How can a small protein grip a surface that mixes exposed backbone, acidic side chains and aromatic rings? Backbone groups need hydrogen-bond partners, charges are costly to take out of water, and rings offer greasy faces to pack against. That is the problem posed by our target, an archaeal desulfoferrodoxin ferrous iron-binding domain-containing protein.

Target sequence: MKQKQIYRCSVCGKVIEILNSGAPETICCGQPMILMEEQTADWKSEKHVPKITVDGNKVTVDVGISMGTPHPMTDEHYIMWIELICKENCYKRQLLNPGDEPKAIFVVADTDGLSAREYCNLHFLWKA

Starting minibinder, 65 residues: DYERRGWIFEADGKVALIEVEGYSDAVEKTYIISPASSGRRNSVTATLKSRAEAEELAREFLASL

Computed backbone of the complex, before any changes:
């Protein structure tokens, strides 16, 4: 386990983030939790890879909006959160709810070396 | 090291969860392919040499649903 890794229970869907690593496996519902892969390639039918747009110190991360097909934000299918990952030791997260736009806005002092993640309740972890 | 990883595979609007487990340096690993919403229920398990083989099996699995 490493810091920032996302694990999911294949039985109940519980999700955890690792803040500090440990040696034992994490057990949920009688079995080890599964490391979710950071997916980096969009499907043809639906956009998941977050898009980073920088304007000065303002960083906008959106899912599908810039591509003309916003990701759904319904009760059954939505982006649960968006993260901005800046240089080492920088990490920001915006939780989202159904009905929100699939985007987040962050203010950072240094816009070099940005990446972003998003987590979908049905299609899990994606990274840019 | 022993790995347990999962990702979503999509083909023609249908989605499956693919999970892999096994030692990092193993020639073959165990892959579990299931409907994305049901975890491992109604799954197919196979021992395969690559992710590409697992994704091709997932494509066939999805086509059969």
């Amino acid at each position: 386990m490493k810091q920032k890794q996302i694990y999911r229970c294949s039985v109940c869907g519980k999700v955890i983030e690792i803040l500090n690593s440990g040696a034992p496996e994490t057990i949920c519902c009688g079995q080890p939790m599964i490391l979710m892969e950071e997916q980096t390639a969009d499907w043809k039918s639906e956009k998941h890879v977050p898009k980073i747009t920088v304007d000065g110190n303002k960083v906008t991360v959106d899912v599908g909006i810039s591509m003309g097909t916003p990701h759904p934000m319904t009760d059954e299918h939505y982006i649960m959160w968006i993260e901005l990952i800046c240089k080492e030791n920088c990490y920001k997260r915006q939780l989202l709810n159904p009905g929100d736009e699939p985007k987040a806005i962050f203010v950072v002092a240094d816009t070099d070396g940005l990446s972003a993640r998003e987590y979908c309740n049905l299609h899990f972890l994606w990274k840019a | 090291d022993y790995e347990r990883r999962g990702w979503i595979f999509e083909a023609d609007g249908k989605v499956a969860l693919i999970e892999v487990e096994g030692y990092s340096d193993a020639v073959e690993k165990t892959y579990i392919i299931s409907p994305a919403s049901s975890g491992r229920r109604n799954s197919v398990t196979a021992t395969l040499k690559s992710r590409a083989e697992a994704e091709e099996l997932a494509r066939e699995f999805l086509a059969s649903l």

The binder's first strand pairs with the backbone of target L35 and E37, then runs past target W43, H123 and F124. All structures and outcomes here are computed predictions about the interface, not measurements. Each variant is compared with the reference, the best design so far, which is initially the starting sequence.

## E to R at position 10

Does E to R at position 10, in the first strand, retain, exceed or fall short of the reference's binding?

Result: It is predicted to fall short.

Binder E10 lies against target W43. With arginine, the model cannot place the binder reliably, so there are no new contacts to explain the loss. Glutamate stays.

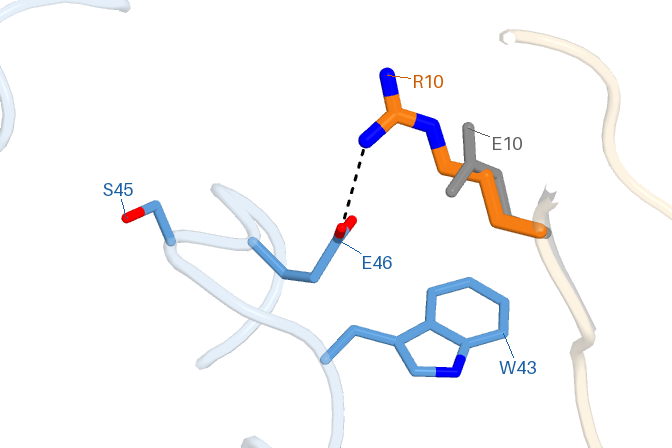
E to R at position 10, with the old side chain gray, the new one orange, and target W43, S45 and E46 blue. Throughout, dashed lines are the polar contacts of just the one model drawn; a bond that most other predictions lack is treated as absent in the text.

## S to N at position 37

Does S to N at position 37, in a loop, give the target a stronger partner?

Result: Yes, a stronger one is predicted.

Serine makes no consistent contact, whereas asparagine rests against target L122 and hydrogen bonds to its backbone. Elsewhere, binder I8 gains contact with target W126, and binder R40 with target S10 and Q31. The longer amide side chain plausibly anchors the loop across a gap that serine cannot span. This variant becomes the reference.

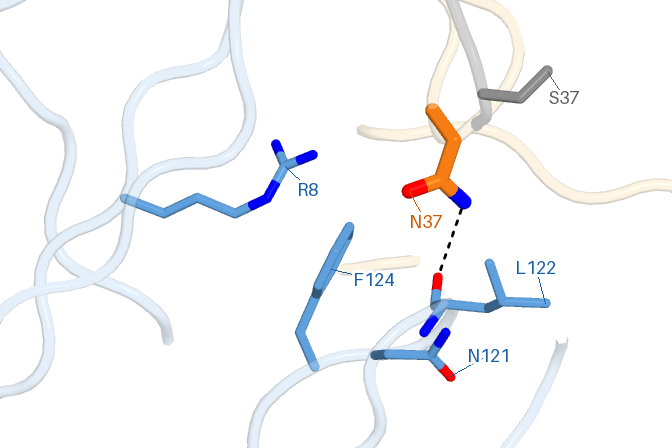
S to N at position 37, with target R8, N121, L122 and F124.

## L to M at position 17

Is binding preserved with L to M at position 17, in the second strand?

Result: Yes, predicted binding is essentially preserved.

Leucine only grazes target R8, S10 and F124, while the more flexible methionine settles against F124. The closer contact brings no clear advantage, so leucine stays.

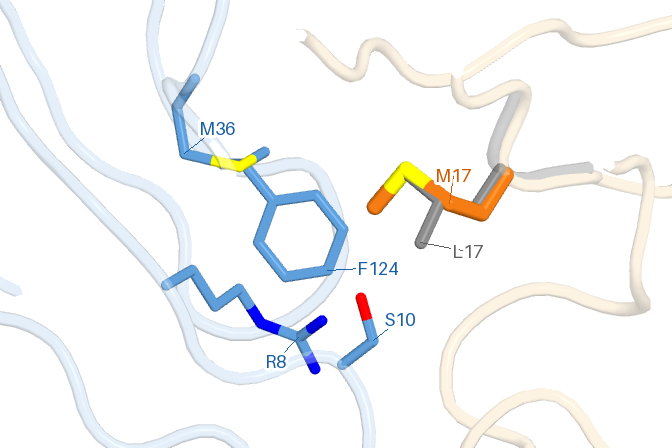
L to M at position 17, with target R8, S10, M36 and F124.

## G to F at position 6

How does G to F at position 6, in the first strand, look for binding?

Result: Very poor; modelled binding deteriorates sharply.

Binder G6 makes backbone hydrogen bonds with target L35 and E37. With phenylalanine, no dependable arrangement of the complex emerges. The strands probably approach too closely here to admit a ring, and we keep glycine.

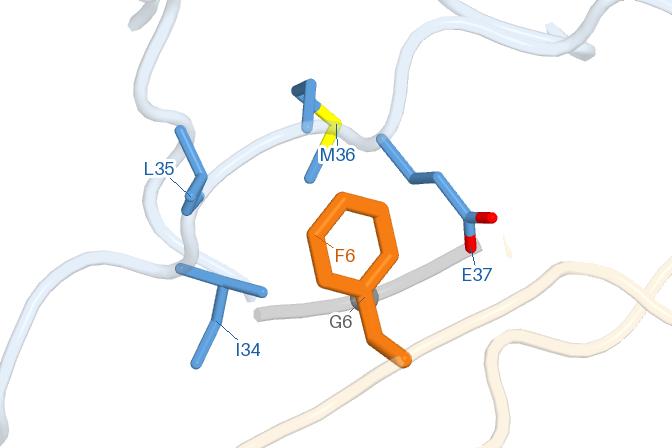
G to F at position 6, with target I34, L35, M36 and E37.

## E to A at position 19

What happens to predicted affinity with E to A at position 19, in the second strand?

Result: Predicted affinity falls.

Glutamate hydrogen bonds to target S10 and leans on target I34. Alanine cannot make that bond and scarcely reaches I34. Binder R40 trades its hydrogen bond to target Q31 for one to S10, and binder I8 loses target W126. The replacement bond apparently does not compensate, so glutamate stays.

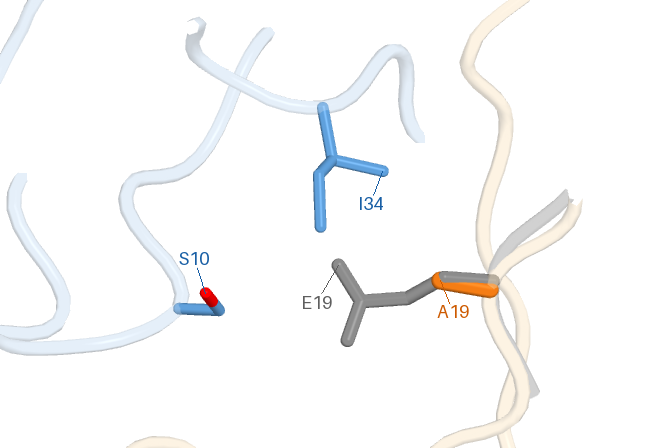
E to A at position 19, with target S10 and I34.

## R to E at position 4

Is binding diminished by R to E at position 4, in the first strand?

Result: Yes, predicted binding is greatly diminished.

Binder R4 forms a salt bridge with target E25, lies against target P32 and pairs with the backbone of target L35. The glutamate variant has no reliable bound position. Repulsion from E25 is a likely cause, and arginine is retained.

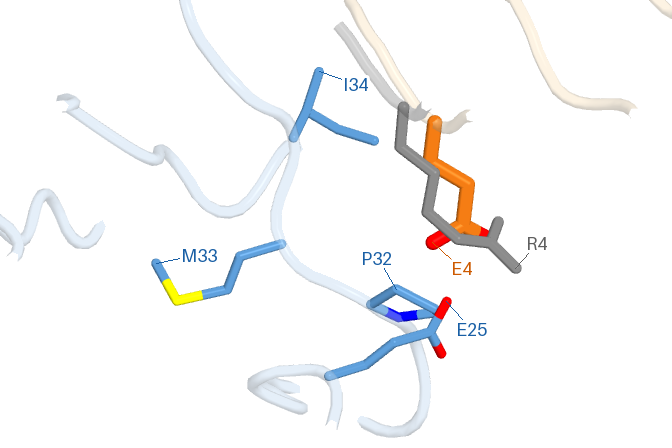
R to E at position 4, with target E25, P32, M33 and I34.

## R to D at position 51

Does R to D at position 51, in the helix, match the reference's binding, exceed it or fall short?

Result: It falls far short in the prediction.

Binder R51 forms a salt bridge with target E37. With aspartate, the binder's placement becomes uncertain, presumably because a short acid offers no attraction to E37 and may repel it. The reference stands.

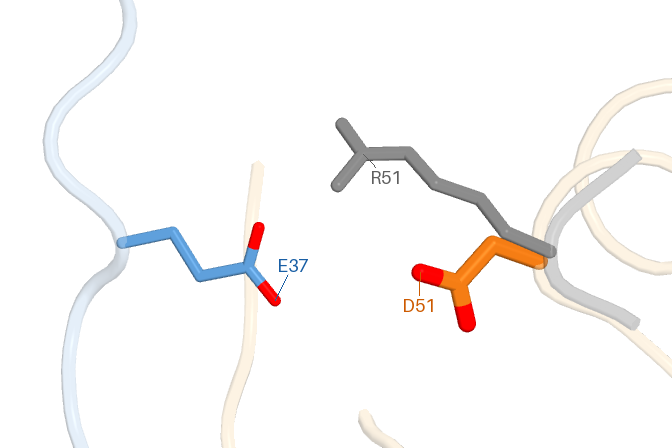
R to D at position 51, with target E37.

## E to H at position 19

Would E to H at position 19 give the target a stronger partner?

Result: No, a weaker one is expected.

Histidine keeps the packing against target I34 but lacks glutamate's hydrogen bond to target S10. Binder R40 also loses target S10 and Q31, and binder I8 loses target W126. Touching I34 seems insufficient by itself, so glutamate remains.

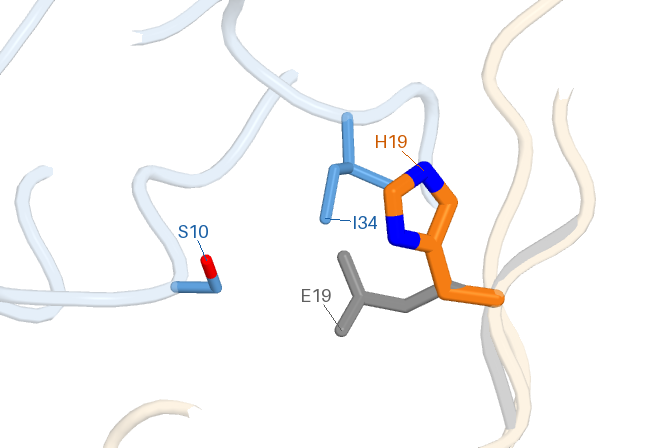
E to H at position 19, with target S10 and I34.

## I to A at position 8

Is binding preserved with I to A at position 8, in the first strand?

Result: Preserved and greatly improved, according to the prediction.

Isoleucine contacts target W43, H123, F124 and W126, while its backbone hydrogen bonds to target Q39. Alanine keeps all of this except W126. The contacts alone do not explain the gain, but branched isoleucine may crowd the aromatic cluster, where a methyl group fits easily. This variant, carrying binder N37 and A8, becomes the reference.

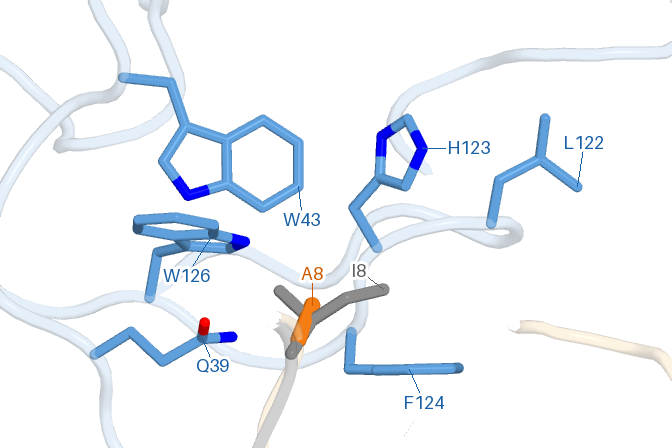
I to A at position 8, with target Q39, W43, H123, F124 and W126.

## A to S at position 8

How does binding look with A to S at position 8?

Result: Poor; computed binding deteriorates.

Serine adds hydrogen bonds to target Q39 and the backbone of target H123, but gives up packing against target W43. Binder N37 also loses a hydrogen bond that it makes to target R8 in the reference. The new bonds may not repay the cost of stripping water from a hydroxyl among aromatic rings. Alanine stays.

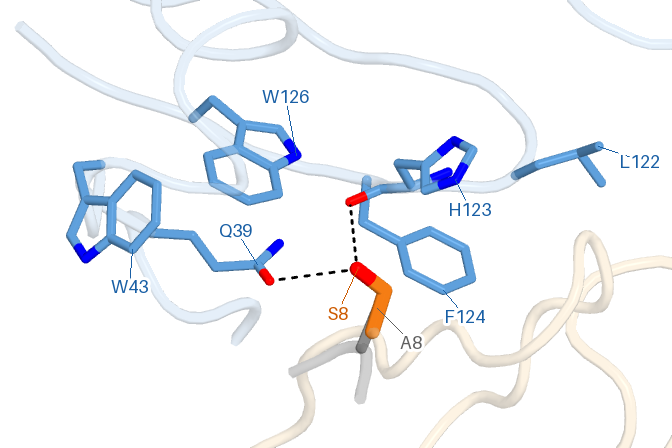
A to S at position 8, with target Q39, W43, H123 and F124.

## G to S at position 39

How does predicted affinity respond to G to S at position 39, in a loop?

Result: Predicted affinity drops.

Glycine brushes target S10 and V11, while serine makes no lasting contact. Nearby, binder N37 loses its hydrogen bonds to target R8 and L122, and binder R40 its bond to target Q31. Glycine may permit a loop shape that positions these neighbours, and it is kept.

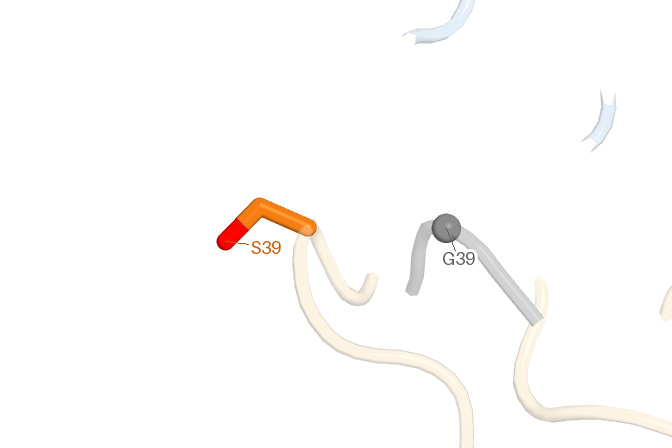
G to S at position 39, with the old binder laid onto the new pose and no target residue close enough to draw.

## A to M at position 8

Does A to M at position 8 diminish binding?

Result: Yes, modelled binding is severely diminished.

Methionine touches the same target residues as alanine, but three contacts disappear elsewhere: binder L17 with target F124, binder E19 with target I34, and binder N37 with target R8. Its bulk may wedge the surfaces apart, which would also fit isoleucine's poorer showing. We keep alanine.

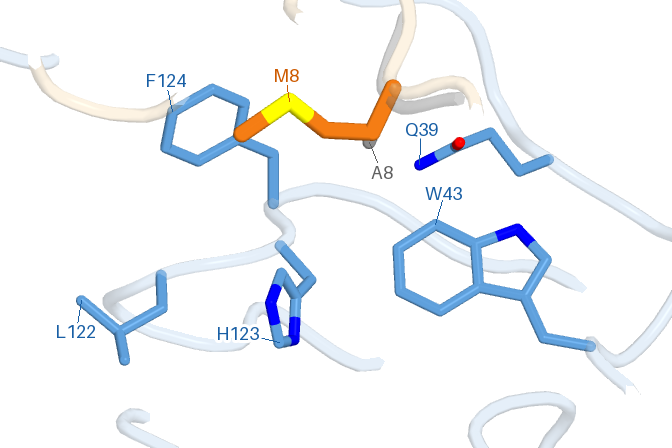
A to M at position 8, with target Q39, W43, H123 and F124.

## E to D at position 10

Does E to D at position 10 retain, exceed or fall short of the reference's binding?

Result: Predicted binding falls short.

In the current reference, glutamate lies against target W43 and hydrogen bonds to target S45. Aspartate does both too, so the contacts leave the loss unexplained, though a shorter chain may cover the ring less well. Glutamate stays.

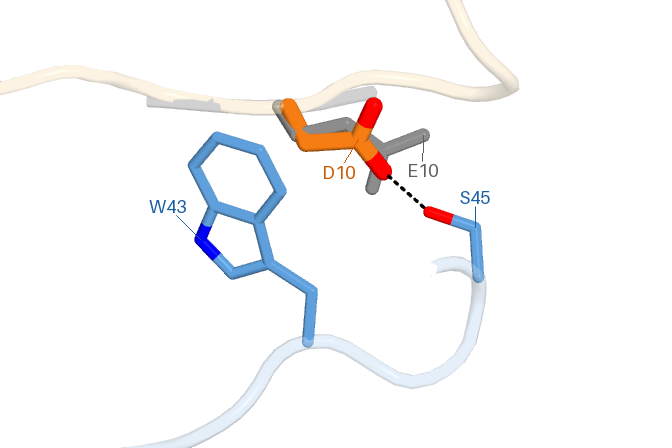
E to D at position 10, with target W43 and S45.

## E to L at position 10

Does the target gain a stronger partner from E to L at position 10?

Result: No, an equivalent one is predicted.

Leucine keeps the contact with target W43 and forgoes the hydrogen bond to target S45. Either that bond matters little or greasier packing offsets its loss. The substitution is not carried forward.

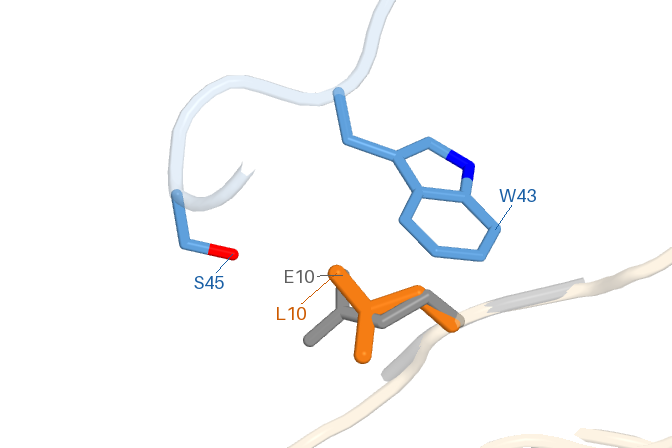
E to L at position 10, with target W43 and S45.

## R to M at position 5

Is binding preserved after R to M at position 5, in the first strand?

Result: Yes, computed binding is about the same.

Arginine touches target E37 and forms a salt bridge with it, while methionine lies against both E37 and target L35. The charge may be dispensable because binder R51 also pairs with E37. The reference keeps arginine.

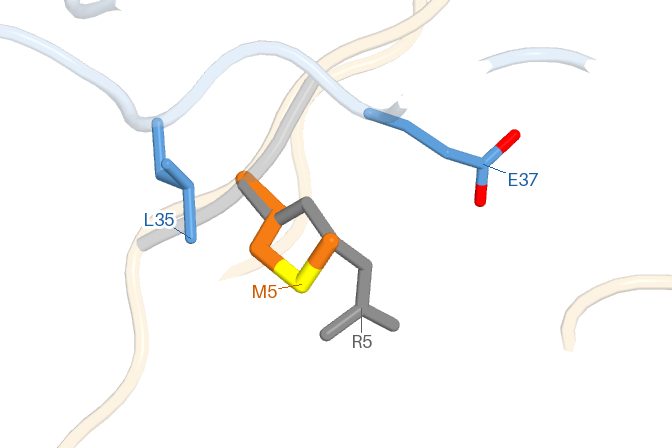
R to M at position 5, with target L35 and E37.

## E to Y at position 19

How does E to Y at position 19 look for binding?

Result: Very poor; predicted binding declines steeply.

Tyrosine still meets target I34, but the hydrogen bond to target S10 is gone. Binder N37 loses its bonds to target R8 and L122, and binder R40 no longer rests on S10. The large ring may displace that loop, compounding the missing bond. Glutamate stays.

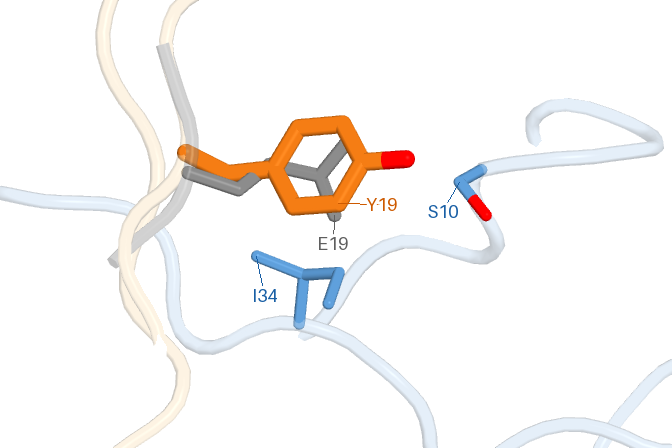
E to Y at position 19, with target S10 and I34.

## What this target wants from a binder

The best design combines S to N at position 37 with I to A at position 8. Its interface is confidently modelled, and its predicted binding is far better than that of the start.

Final sequence: DYERRGWAFEADGKVALIEVEGYSDAVEKTYIISPANSGRRNSVTATLKSRAEAEELAREFLASL

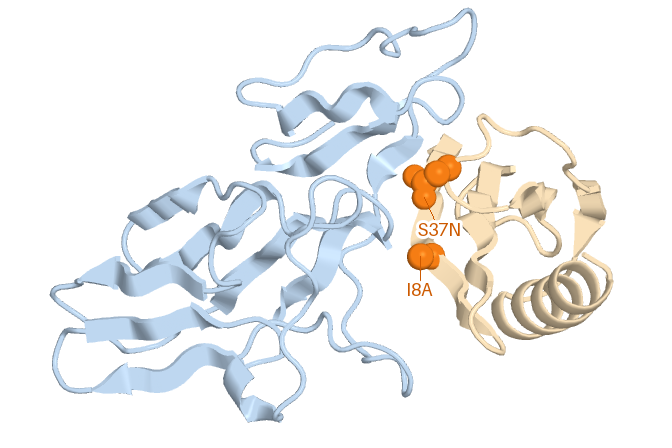
The whole final complex, with the target pale blue, the binder pale orange, and the substituted binder side chains A8 and N37 as orange spheres.

The predictions favor a binder strand paired closely with target L35 and E37, with glycine at position 6 and a small nonpolar side chain at position 8 facing the aromatic cluster. They favor arginines at binder positions 4 and 51, opposite target E25 and E37, and glutamate at position 19, where it reaches both target S10 and I34. In the binder's loop, they prefer asparagine at position 37 to bond with the backbone of target L122, along with glycine at position 39.

There is some freedom elsewhere in the binder: methionine is tolerated at positions 5 and 17, and leucine serves about as well as glutamate at position 10, though aspartate and arginine do not. The largest predicted penalties, and so the first things to avoid, come from bulky side chains at positions 6, 8 and 19 and from acids at positions 4 and 51.